# Mutating a nanobody against a GNAT family acetyltransferase

A lone cysteine sits in a loop of the target site, among charged and nonpolar neighbours. The target is a GNAT family acetyltransferase from Actinomycetota, and the binder is a nanobody. All structures and outcomes here are computed predictions, untested by experiment.

Target sequence: MYMSQSELEPRLFVAADIDSALELNNANSPSVGEIDRSQLEFLIEHSLYSFAIGTAQLHAFCITFAPGAPYTSVNYQWFSRKYSDFVYLDRIVVRENMRNQSLGAKLYAAVEQRMLKDRCAPLLTCEVNLKPPNLGSIRFHNRIGFSEVGQQDSKPGLTVSLLAKTIL

Starting nanobody: QVQLQESGGGLVQPGGSLRLSCTASESIYTLDYVGWYRQISGKERELVARIYRIPIDTDYSDSVKGRFTITRDNTKNTVYLQMNSLKRGDTAVYYCNAYRRRVLSESNIWGQGTQVTVSS

Folding the sequences together gives this model.
């Protein structure tokens, strides 16, 4: 018997999720940066792991990359210059009316469990907005065990805290 | 899209050893498996050995188990087939093969092949 798929449990992202993920990503603009369908398809196709929560309408999703992906984010590139063996969490998007359900934590747990199972890398990396600050995101990532490993101006008017968590 | 380049084939005496290399044009972190097939003259292409990314595991055909070892080096984007205790029956064209399943596509990729001849 298959394990029951709760609407609130992470599962692998599938092609049928694209339209809902695009809508969800762009509903969270400007904080998550608006993209078109071809840009989202690019991220998904080159991702290492992508997870989703929900059914026909997604509640949340995330996208990660391994080293060597053809991805030009200045933050991904910063980690690529510093580390040879890591997983980069590019984005985690949670629908606004679902934010009190710990879905972000569930997605991080799914990524971490998969990293342990696959033994693919010892380090999970991401960034959070530091200036202007995203205080909720800063507190959340600290609580789940991330530490700052650097800072940079990722674009005019935005400084990020570059974070890492050891997975082992 | 992904290209595979084989090397290391040649002529060897029975009981000898060869190491085949297969270098991928992209990161092998993105390939679900990489492996080797061979085609013995007059026969269909058959699996020799395969190494998986997830879960980390290997497959060997019964005819080579204990004599051949498949390994990978992620830093060189290369998969190796170490062939020991070679027999005349191992004479074949050896093909590198890779498989990638992505959310929106899948690919089954073949190299051009490298000849291995076991002869005295």
């Amino acid at each position: 018997m298959y394990m029951s798929q709760s609407e609130l449990e992470p599962r692998l992202f599938v092609a049928a999720d694209i339209d809902s993920a695009l809508e969800l990503n762009n509903a969270n603009s400007p904080s998550v940066g608006e993209i078109d369908r071809s840009q989202l398809e690019f991220l998904i196709e080159h991702s290492l792991y992508s997870f989703a929560i929900g059914t026909a309408q997604l509640h949340a999703f995330c996208i990660t990359f391994a080293p060597g992906a053809p991805y030009t984010s200045v933050n991904y590139q910063w980690f690529s210059r510093k580390y040879s063996d890591f997983v980069y969490l590019d984005r985690i998007v949670v629908r606004e009316n679902m934010r009190n359900q710990s879905l972000g934590a569930k997605l991080y747990a799914a990524v971490e469990q998969r990293m342990l199972k696959d033994r693919c890398a010892p380090l999970l990396t991401c960034e959070v907005n530091l200036k202007p600050p995203n205080l909720g995101s800063i507190r959340f990532h600290n609580r789940i065990g991330f530490s700052e490993v650097g800072q940079q101006d990722s674009k005019p008017g935005l400084t990020v805290s570059l974070l890492a968590k050891t997975i082992l | 899209q992904v290209q595979l380049q084989e090397s290391g084939g040649g002529l060897v005496q029975p009981g000898g050893s060869l190491r085949l290399s297969c270098t991928a044009s992209e990161s092998i972190y993105t390939l679900d498996y990489v492996g080797w097939y061979r085609q013995i003259s007059g026969k269909e292409r058959e699996l020799v050995a395969r190494i998986y990314r997830i879960p980390i595991d290997t497959d060997y055909s019964d005819s080579v188990k204990g004599r051949f070892t498949i390994t990978r080096d992620n830093t060189k984007n290369t998969v190796y087939l170490q062939m020991n205790s070679l027999k005349r029956g191992d004479t074949a064209v050896y093909y590198c093969n890779a498989y990638r399943r992505r959310v929106l596509s899948e690919s089954n990729i073949w190299g051009q092949g490298t000849q291995v001849t076991v002869s005295s």

Residues are numbered sequentially along each chain, not by an antibody scheme. Every mutation is in the binder, whose variable loops are CDR1, CDR2 and CDR3.

## Y29G/S105V

What happens with glycine replacing Tyr29 in CDR1 and valine replacing Ser105 in CDR3? The candidate is inferior to the start by the score. Neither design can be placed reliably on the target, so contacts offer no explanation. The start is retained.

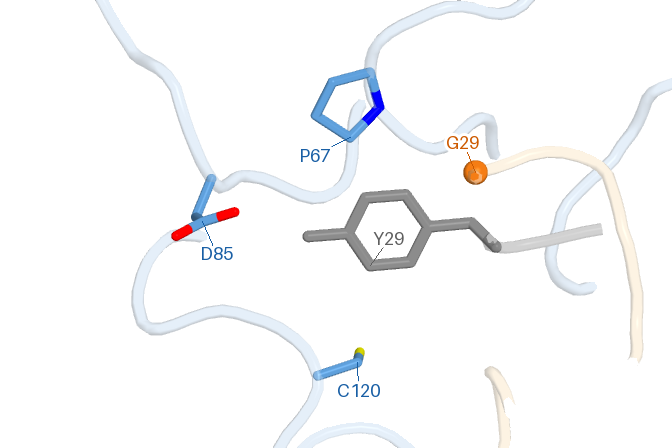
Y29G is shown with the old side chain gray, the new residue orange, and target Pro67, Asp85 and Cys120 blue. Only one of the repeated predictions is pictured each time, with dashes for its possible hydrogen bonds; the text counts only contacts that most of the models share.

## T30M

How does methionine fare in place of Thr30 in CDR1? It is predicted to be beneficial and is carried forward. The nanobody now has a credible pose, with Met30 against target His46. The longer, flexible side chain may reach surface that threonine cannot.

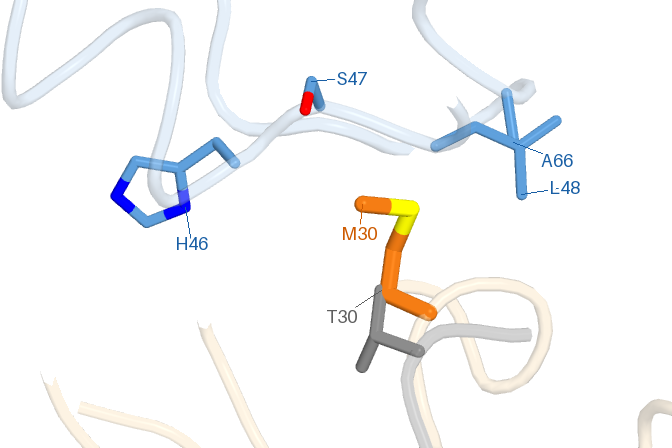
T30M appears with target His46, Ser47, Leu48 and Ala66.

## P55G

Does exchanging rigid Pro55 in CDR2 for glycine matter? The mutation is predicted to be neutral, and proline stays. Neither residue touches the target consistently, which may explain the tie despite some contact shifts elsewhere.

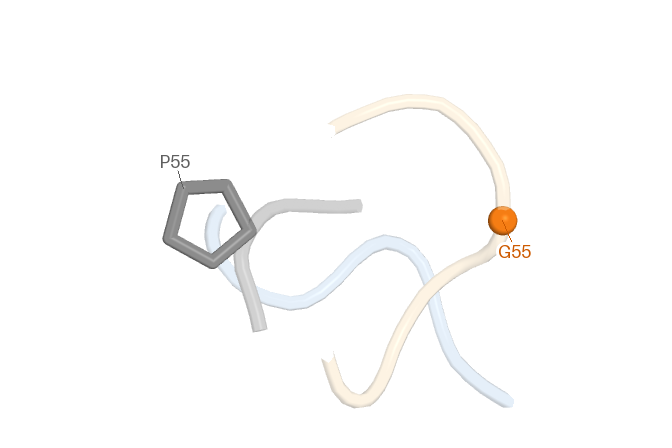
P55G is shown with the old binder overlaid on the new pose and no target residue nearby.

## R102Y/L104K

What follows when CDR3 trades Arg102 for tyrosine and Leu104 for lysine? By the score, the candidate is far inferior to the best design so far and is dropped. Before, Arg102 rests on target Glu45, while Leu104 meets target Ala15, Glu41 and Glu45 and hydrogen-bonds to Glu45 through its backbone. Afterwards no reliable pose remains, and either mutation could be responsible.

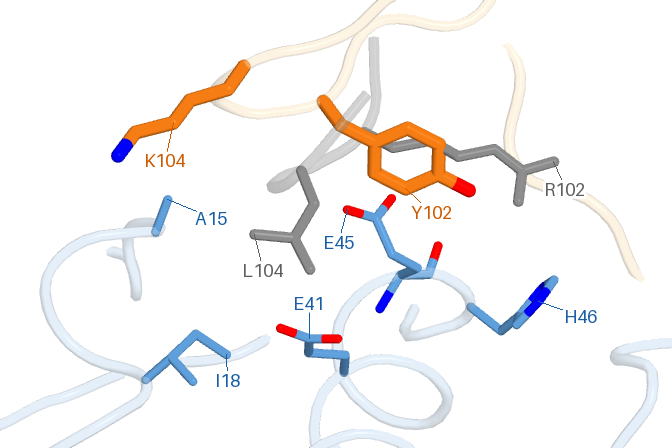
R102Y/L104K is overlaid on the earlier pose near target Ala15, Glu41, Glu45 and His46.

## R101K

Is lysine any different from Arg101 in CDR3? The swap is predicted to be beneficial and is kept. Neither residue has a stable target contact, so the effect is probably indirect. Binder Arg53 gains a salt bridge to target Asp118, though it also nears positive Arg114. Binder Arg102 exchanges packing on target Glu45 for a hydrogen bond to the target's Ser47 backbone.

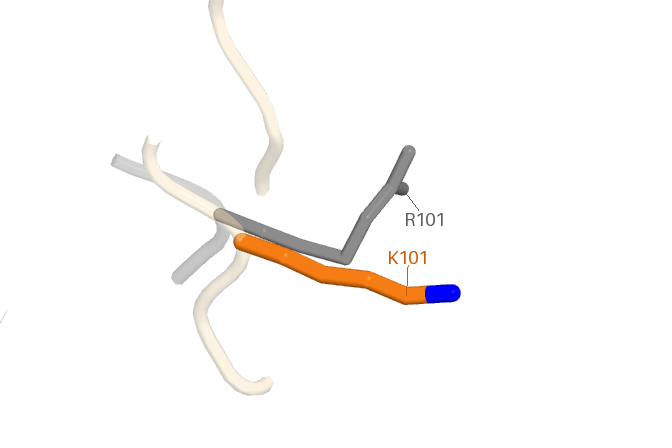
R101K is shown with no target residue close enough to draw.

## Y29R/I54D

What comes of arginine for Tyr29 in CDR1 together with aspartate for Ile54 in CDR2? This candidate is far superior by the score and becomes the best design so far.

Tyr29 touches target Cys120 and hydrogen-bonds to the target's Arg119 backbone. Arg29 instead forms a salt bridge with target Asp85, lies against Pro67 and Cys120, and bonds to the latter's backbone. Position 54 switches from packing on target Asp118 to a salt bridge with target Lys117. Binder Pro55 and Arg72 also gain contacts, while Arg53 loses its bridge. Charge pairing plausibly drives the gain, but neither mutation is tested alone.

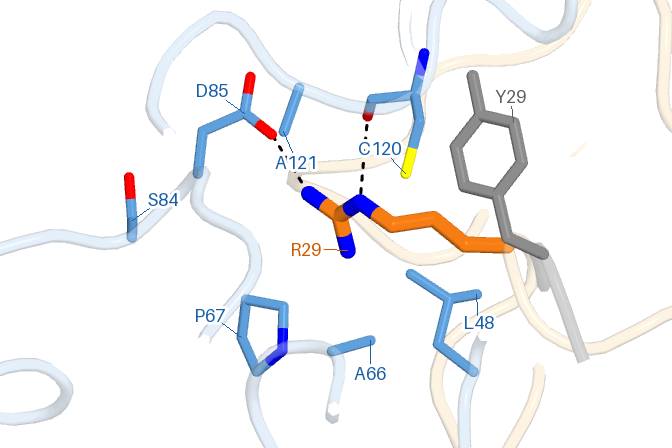
Y29R appears with target residues including Pro67, Asp85 and Cys120.

## R102Q/S105E

How does CDR3 respond to glutamine at 102 and glutamate at 105? The pair is predicted to be strongly deleterious and is discarded. Binder Arg102 and Ser105 both engage target Glu45, by packing and a hydrogen bond respectively, whereas the candidate has no dependable pose. A more negative loop may be repelled by that glutamate.

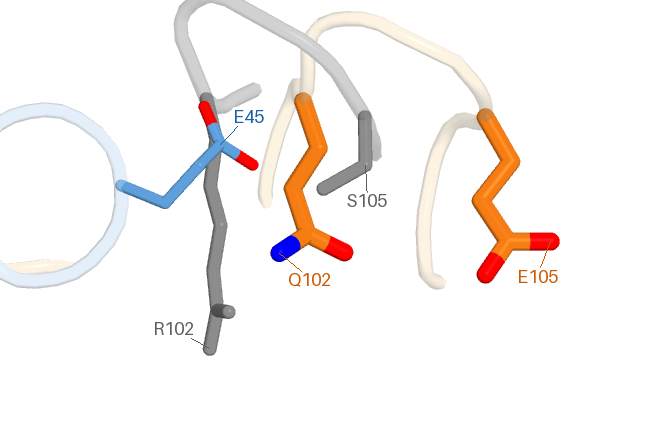
R102Q/S105E is overlaid on the earlier pose beside target Glu45.

## S105D

What does aspartate alone do at CDR3 position 105? It is inferior by the score, so serine stays. The hydrogen bond to target Glu45 gives way to two negative charges close together, suggesting repulsion.

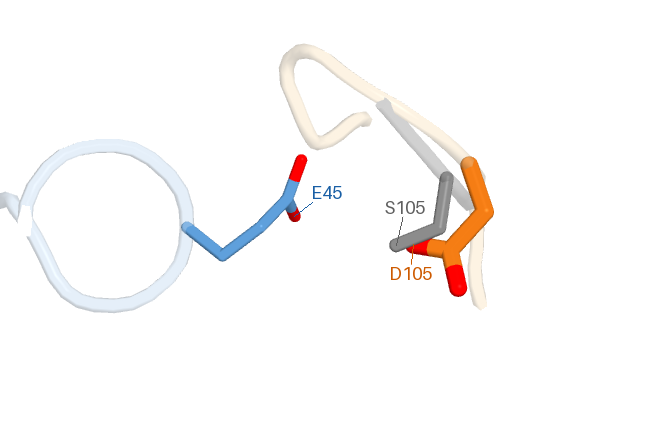
S105D appears beside target Glu45.

## L104N

How does asparagine compare with Leu104 in CDR3? The mutation is predicted to be deleterious and is not kept. Leucine covers target Ala15, Glu41 and Glu45, but asparagine only grazes Ala15 and Glu45 and loses the backbone hydrogen bond. A new salt bridge from binder Arg100 to target Glu45 apparently cannot make up for this.

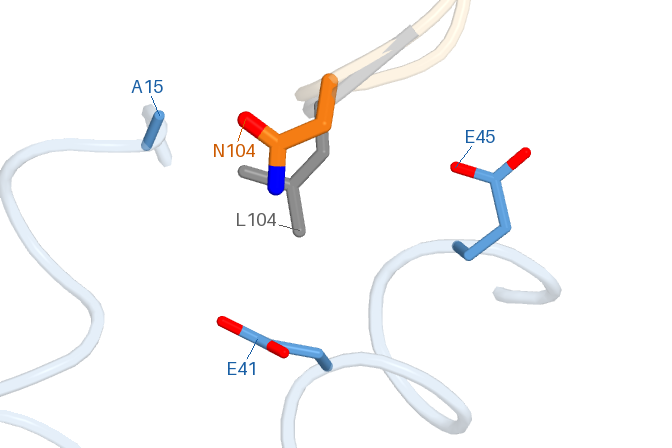
L104N appears with target Ala15, Glu41 and Glu45.

## S27Q/V103A

What results from glutamine for Ser27 in CDR1 and alanine for Val103 in CDR3? The score rates the candidate inferior, and it is set aside. Val103 touches target Phe13, Val14, Ala15 and Ile44, and its backbone bonds to target Glu45. Alanine retains only Val14. Gln27 settles against target Pro67, which serine merely brushes, but binder Arg29 loses that contact. Reduced hydrophobic packing is a likely cause, though it is not isolated.

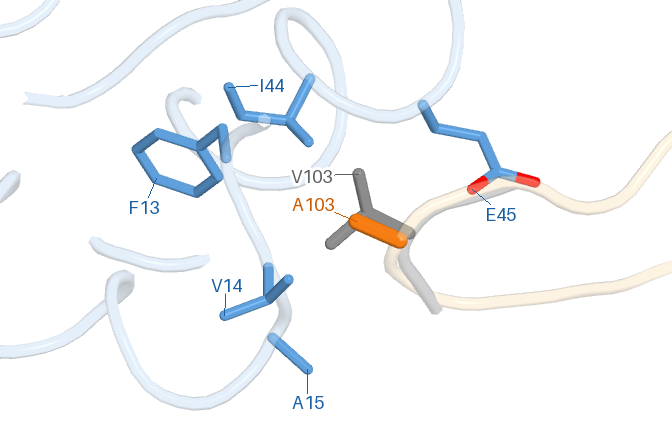
V103A appears with target Phe13, Val14, Ala15, Ile44 and Glu45.

## M30F

What about phenylalanine for Met30 in CDR1? It is predicted to be deleterious, and methionine stays. The ring keeps contact with target Ser47 and Leu48 and adds Ala66, but loses His46. Its rigid shape may suit this surface less well.

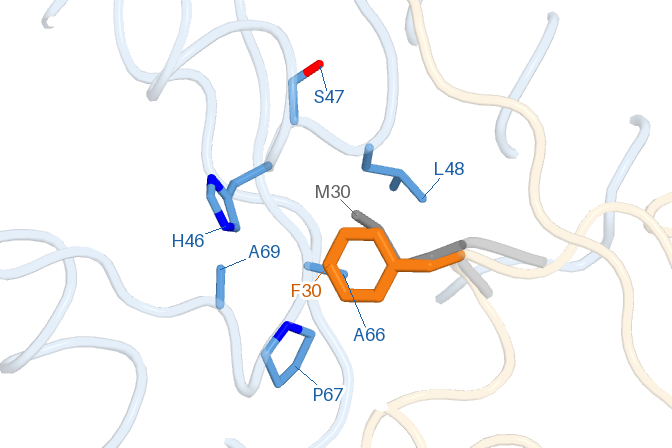
M30F appears with target residues including His46, Ser47, Leu48 and Ala66.

## R53Y/S105H

How do tyrosine at CDR2 position 53 and histidine at CDR3 position 105 fare? Together they are far inferior by the score and are dropped. Beforehand, Arg53 lies against target Asp118 near Arg114, and Ser105 hydrogen-bonds to target Glu45. The candidate cannot be placed with confidence, leaving each ring's part unclear.

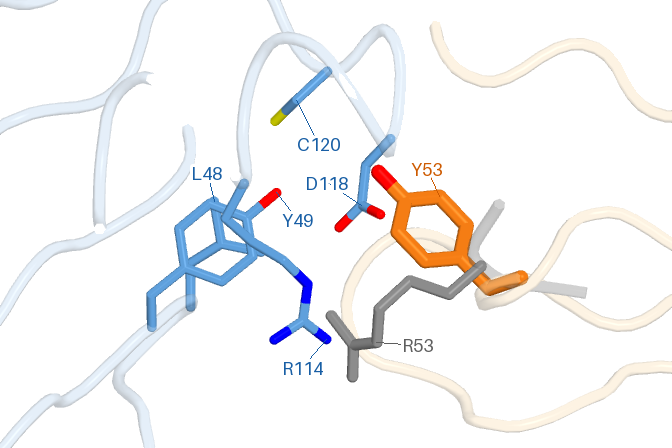
R53Y appears with target residues including Tyr49, Arg114 and Asp118.

## R29Y/D54A

What if CDR1 position 29 returns to tyrosine while Asp54 in CDR2 becomes alanine? The combination is predicted to be strongly deleterious, so both charged residues stay. The salt bridges to target Asp85 and Lys117 vanish. Tyr29 still touches target Cys120 and bonds to the neighbouring Ala121 backbone, while Ala54 hardly reaches target Asp118. This supports charge pairing, again without separating the two positions.

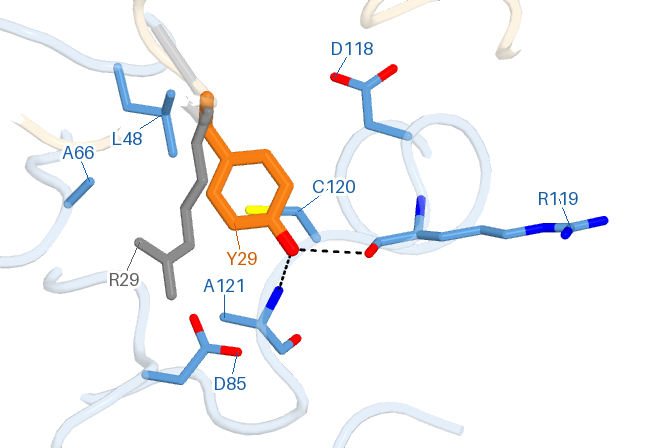
R29Y appears with target residues including Asp85, Cys120 and Ala121.

## M30T/L104Y

What happens with threonine back at CDR1 position 30 and tyrosine at CDR3 position 104? The candidate is superior by the score, and both mutations are carried forward. Thr30 only skims target Leu48 and Ala66, giving up methionine's packing. Tyr104 preserves leucine's contacts with target Ala15, Glu41 and Glu45, and binder Arg102 gains a hydrogen bond to the Glu45 backbone. The broad ring may cover this patch better, but the contacts do not settle the cause.

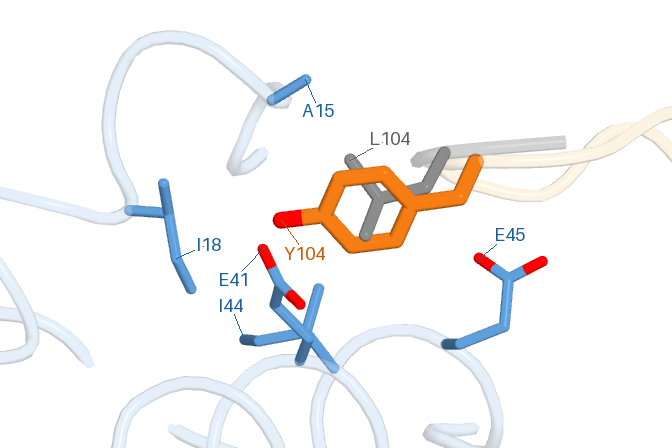
L104Y appears with target Ala15, Ile18, Glu41, Ile44 and Glu45.

## S27T

Does threonine in place of Ser27 in CDR1 make a difference? It is predicted to be neutral, and serine stays. Both residues just brush target Ala66 and Pro67, so the extra methyl group seems to add little.

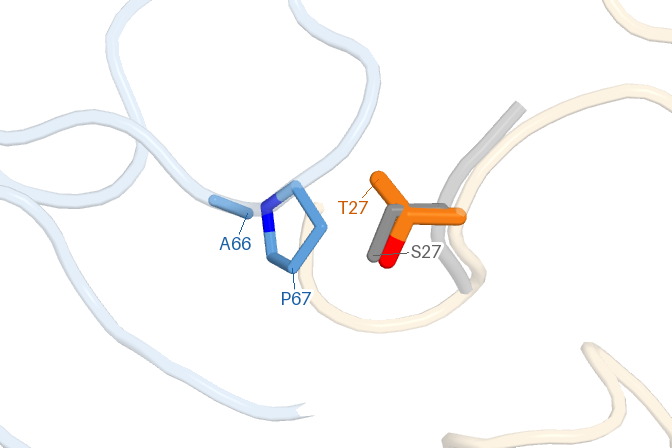
S27T appears beside target Ala66 and Pro67.

## R102P

What does proline do in place of Arg102 in CDR3? It is predicted to be strongly deleterious and is rejected. Arginine lies against target Glu45 and His46 and bonds to the Glu45 backbone, whereas the candidate has no trustworthy pose. Proline lacks that reach and may also distort the loop.

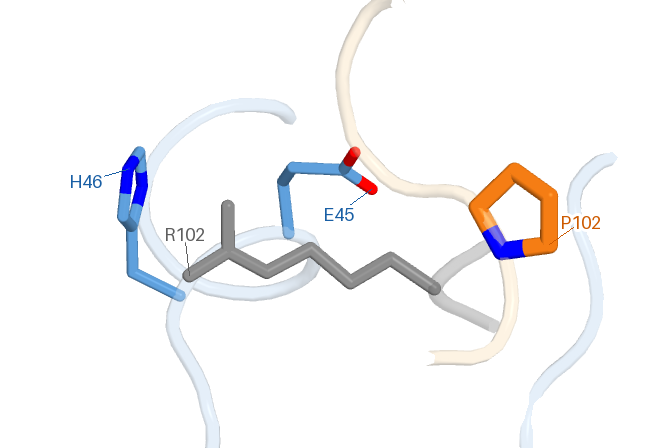
R102P is overlaid on the earlier pose beside target Glu45 and His46.

## R53N

How does asparagine compare with Arg53 in CDR2? By the score it is far inferior, so arginine stays. Arg53 sits near the like charge of target Arg114, while Asn53 has no consistent contact. Although binder Glu26 and Arg29 find new contacts, binder Arg29, Asp54 and Pro55 lose packing on target Pro67, Lys117 and Asp118, respectively. Arginine may help position these loops, since its own contact does not explain the result.

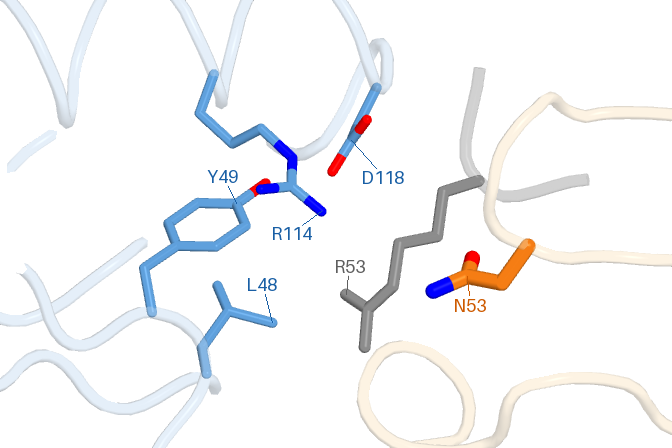
R53N appears with target Leu48, Tyr49, Arg114 and Asp118.

## Y29R/I54D/R101K/L104Y

The best design overall carries these four mutations. It is far superior to the start by the score, and its interface is predicted with confidence.

Final nanobody: QVQLQESGGGLVQPGGSLRLSCTASESIRTLDYVGWYRQISGKERELVARIYRDPIDTDYSDSVKGRFTITRDNTKNTVYLQMNSLKRGDTAVYYCNAYRKRVYSESNIWGQGTQVTVSS

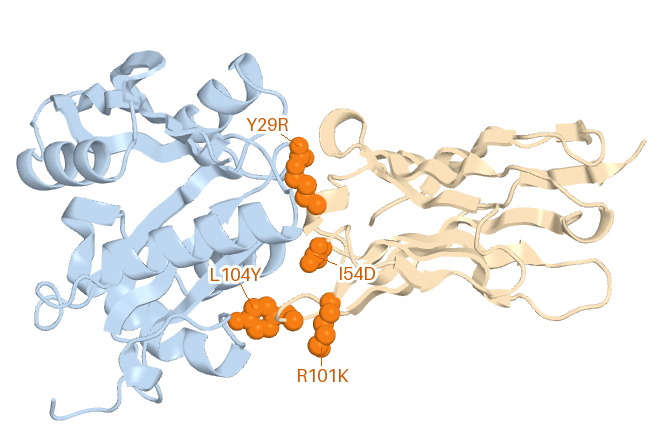
The final complex shows the target in pale blue, the binder in pale orange and the mutated side chains as orange spheres.

## What this target wants from a binder

On one side of the site, the predictions favor complementary charges: binder Arg29 for target Asp85 and binder Asp54 for target Lys117, supported as a pair. Binder Pro55 adds packing, and framework Arg72 and Asn74 hydrogen-bond to the target backbone from Asp118 to Cys120. Binder Arg53 is worth keeping despite its positive neighbour.

On the other side, they favor a CDR3 gathered around target Glu45. That means arginine at 102, hydrophobic valine at 103 against target Val14, Ala15 and Ile44, a large packing residue such as tyrosine or leucine at 104, and small, hydrogen-bonding serine at 105.

In the binder, the predictions argue against an acidic residue at 105, proline at 102, asparagine at 53 or 104, phenylalanine at 30, and removing the charges at 29 and 54 together.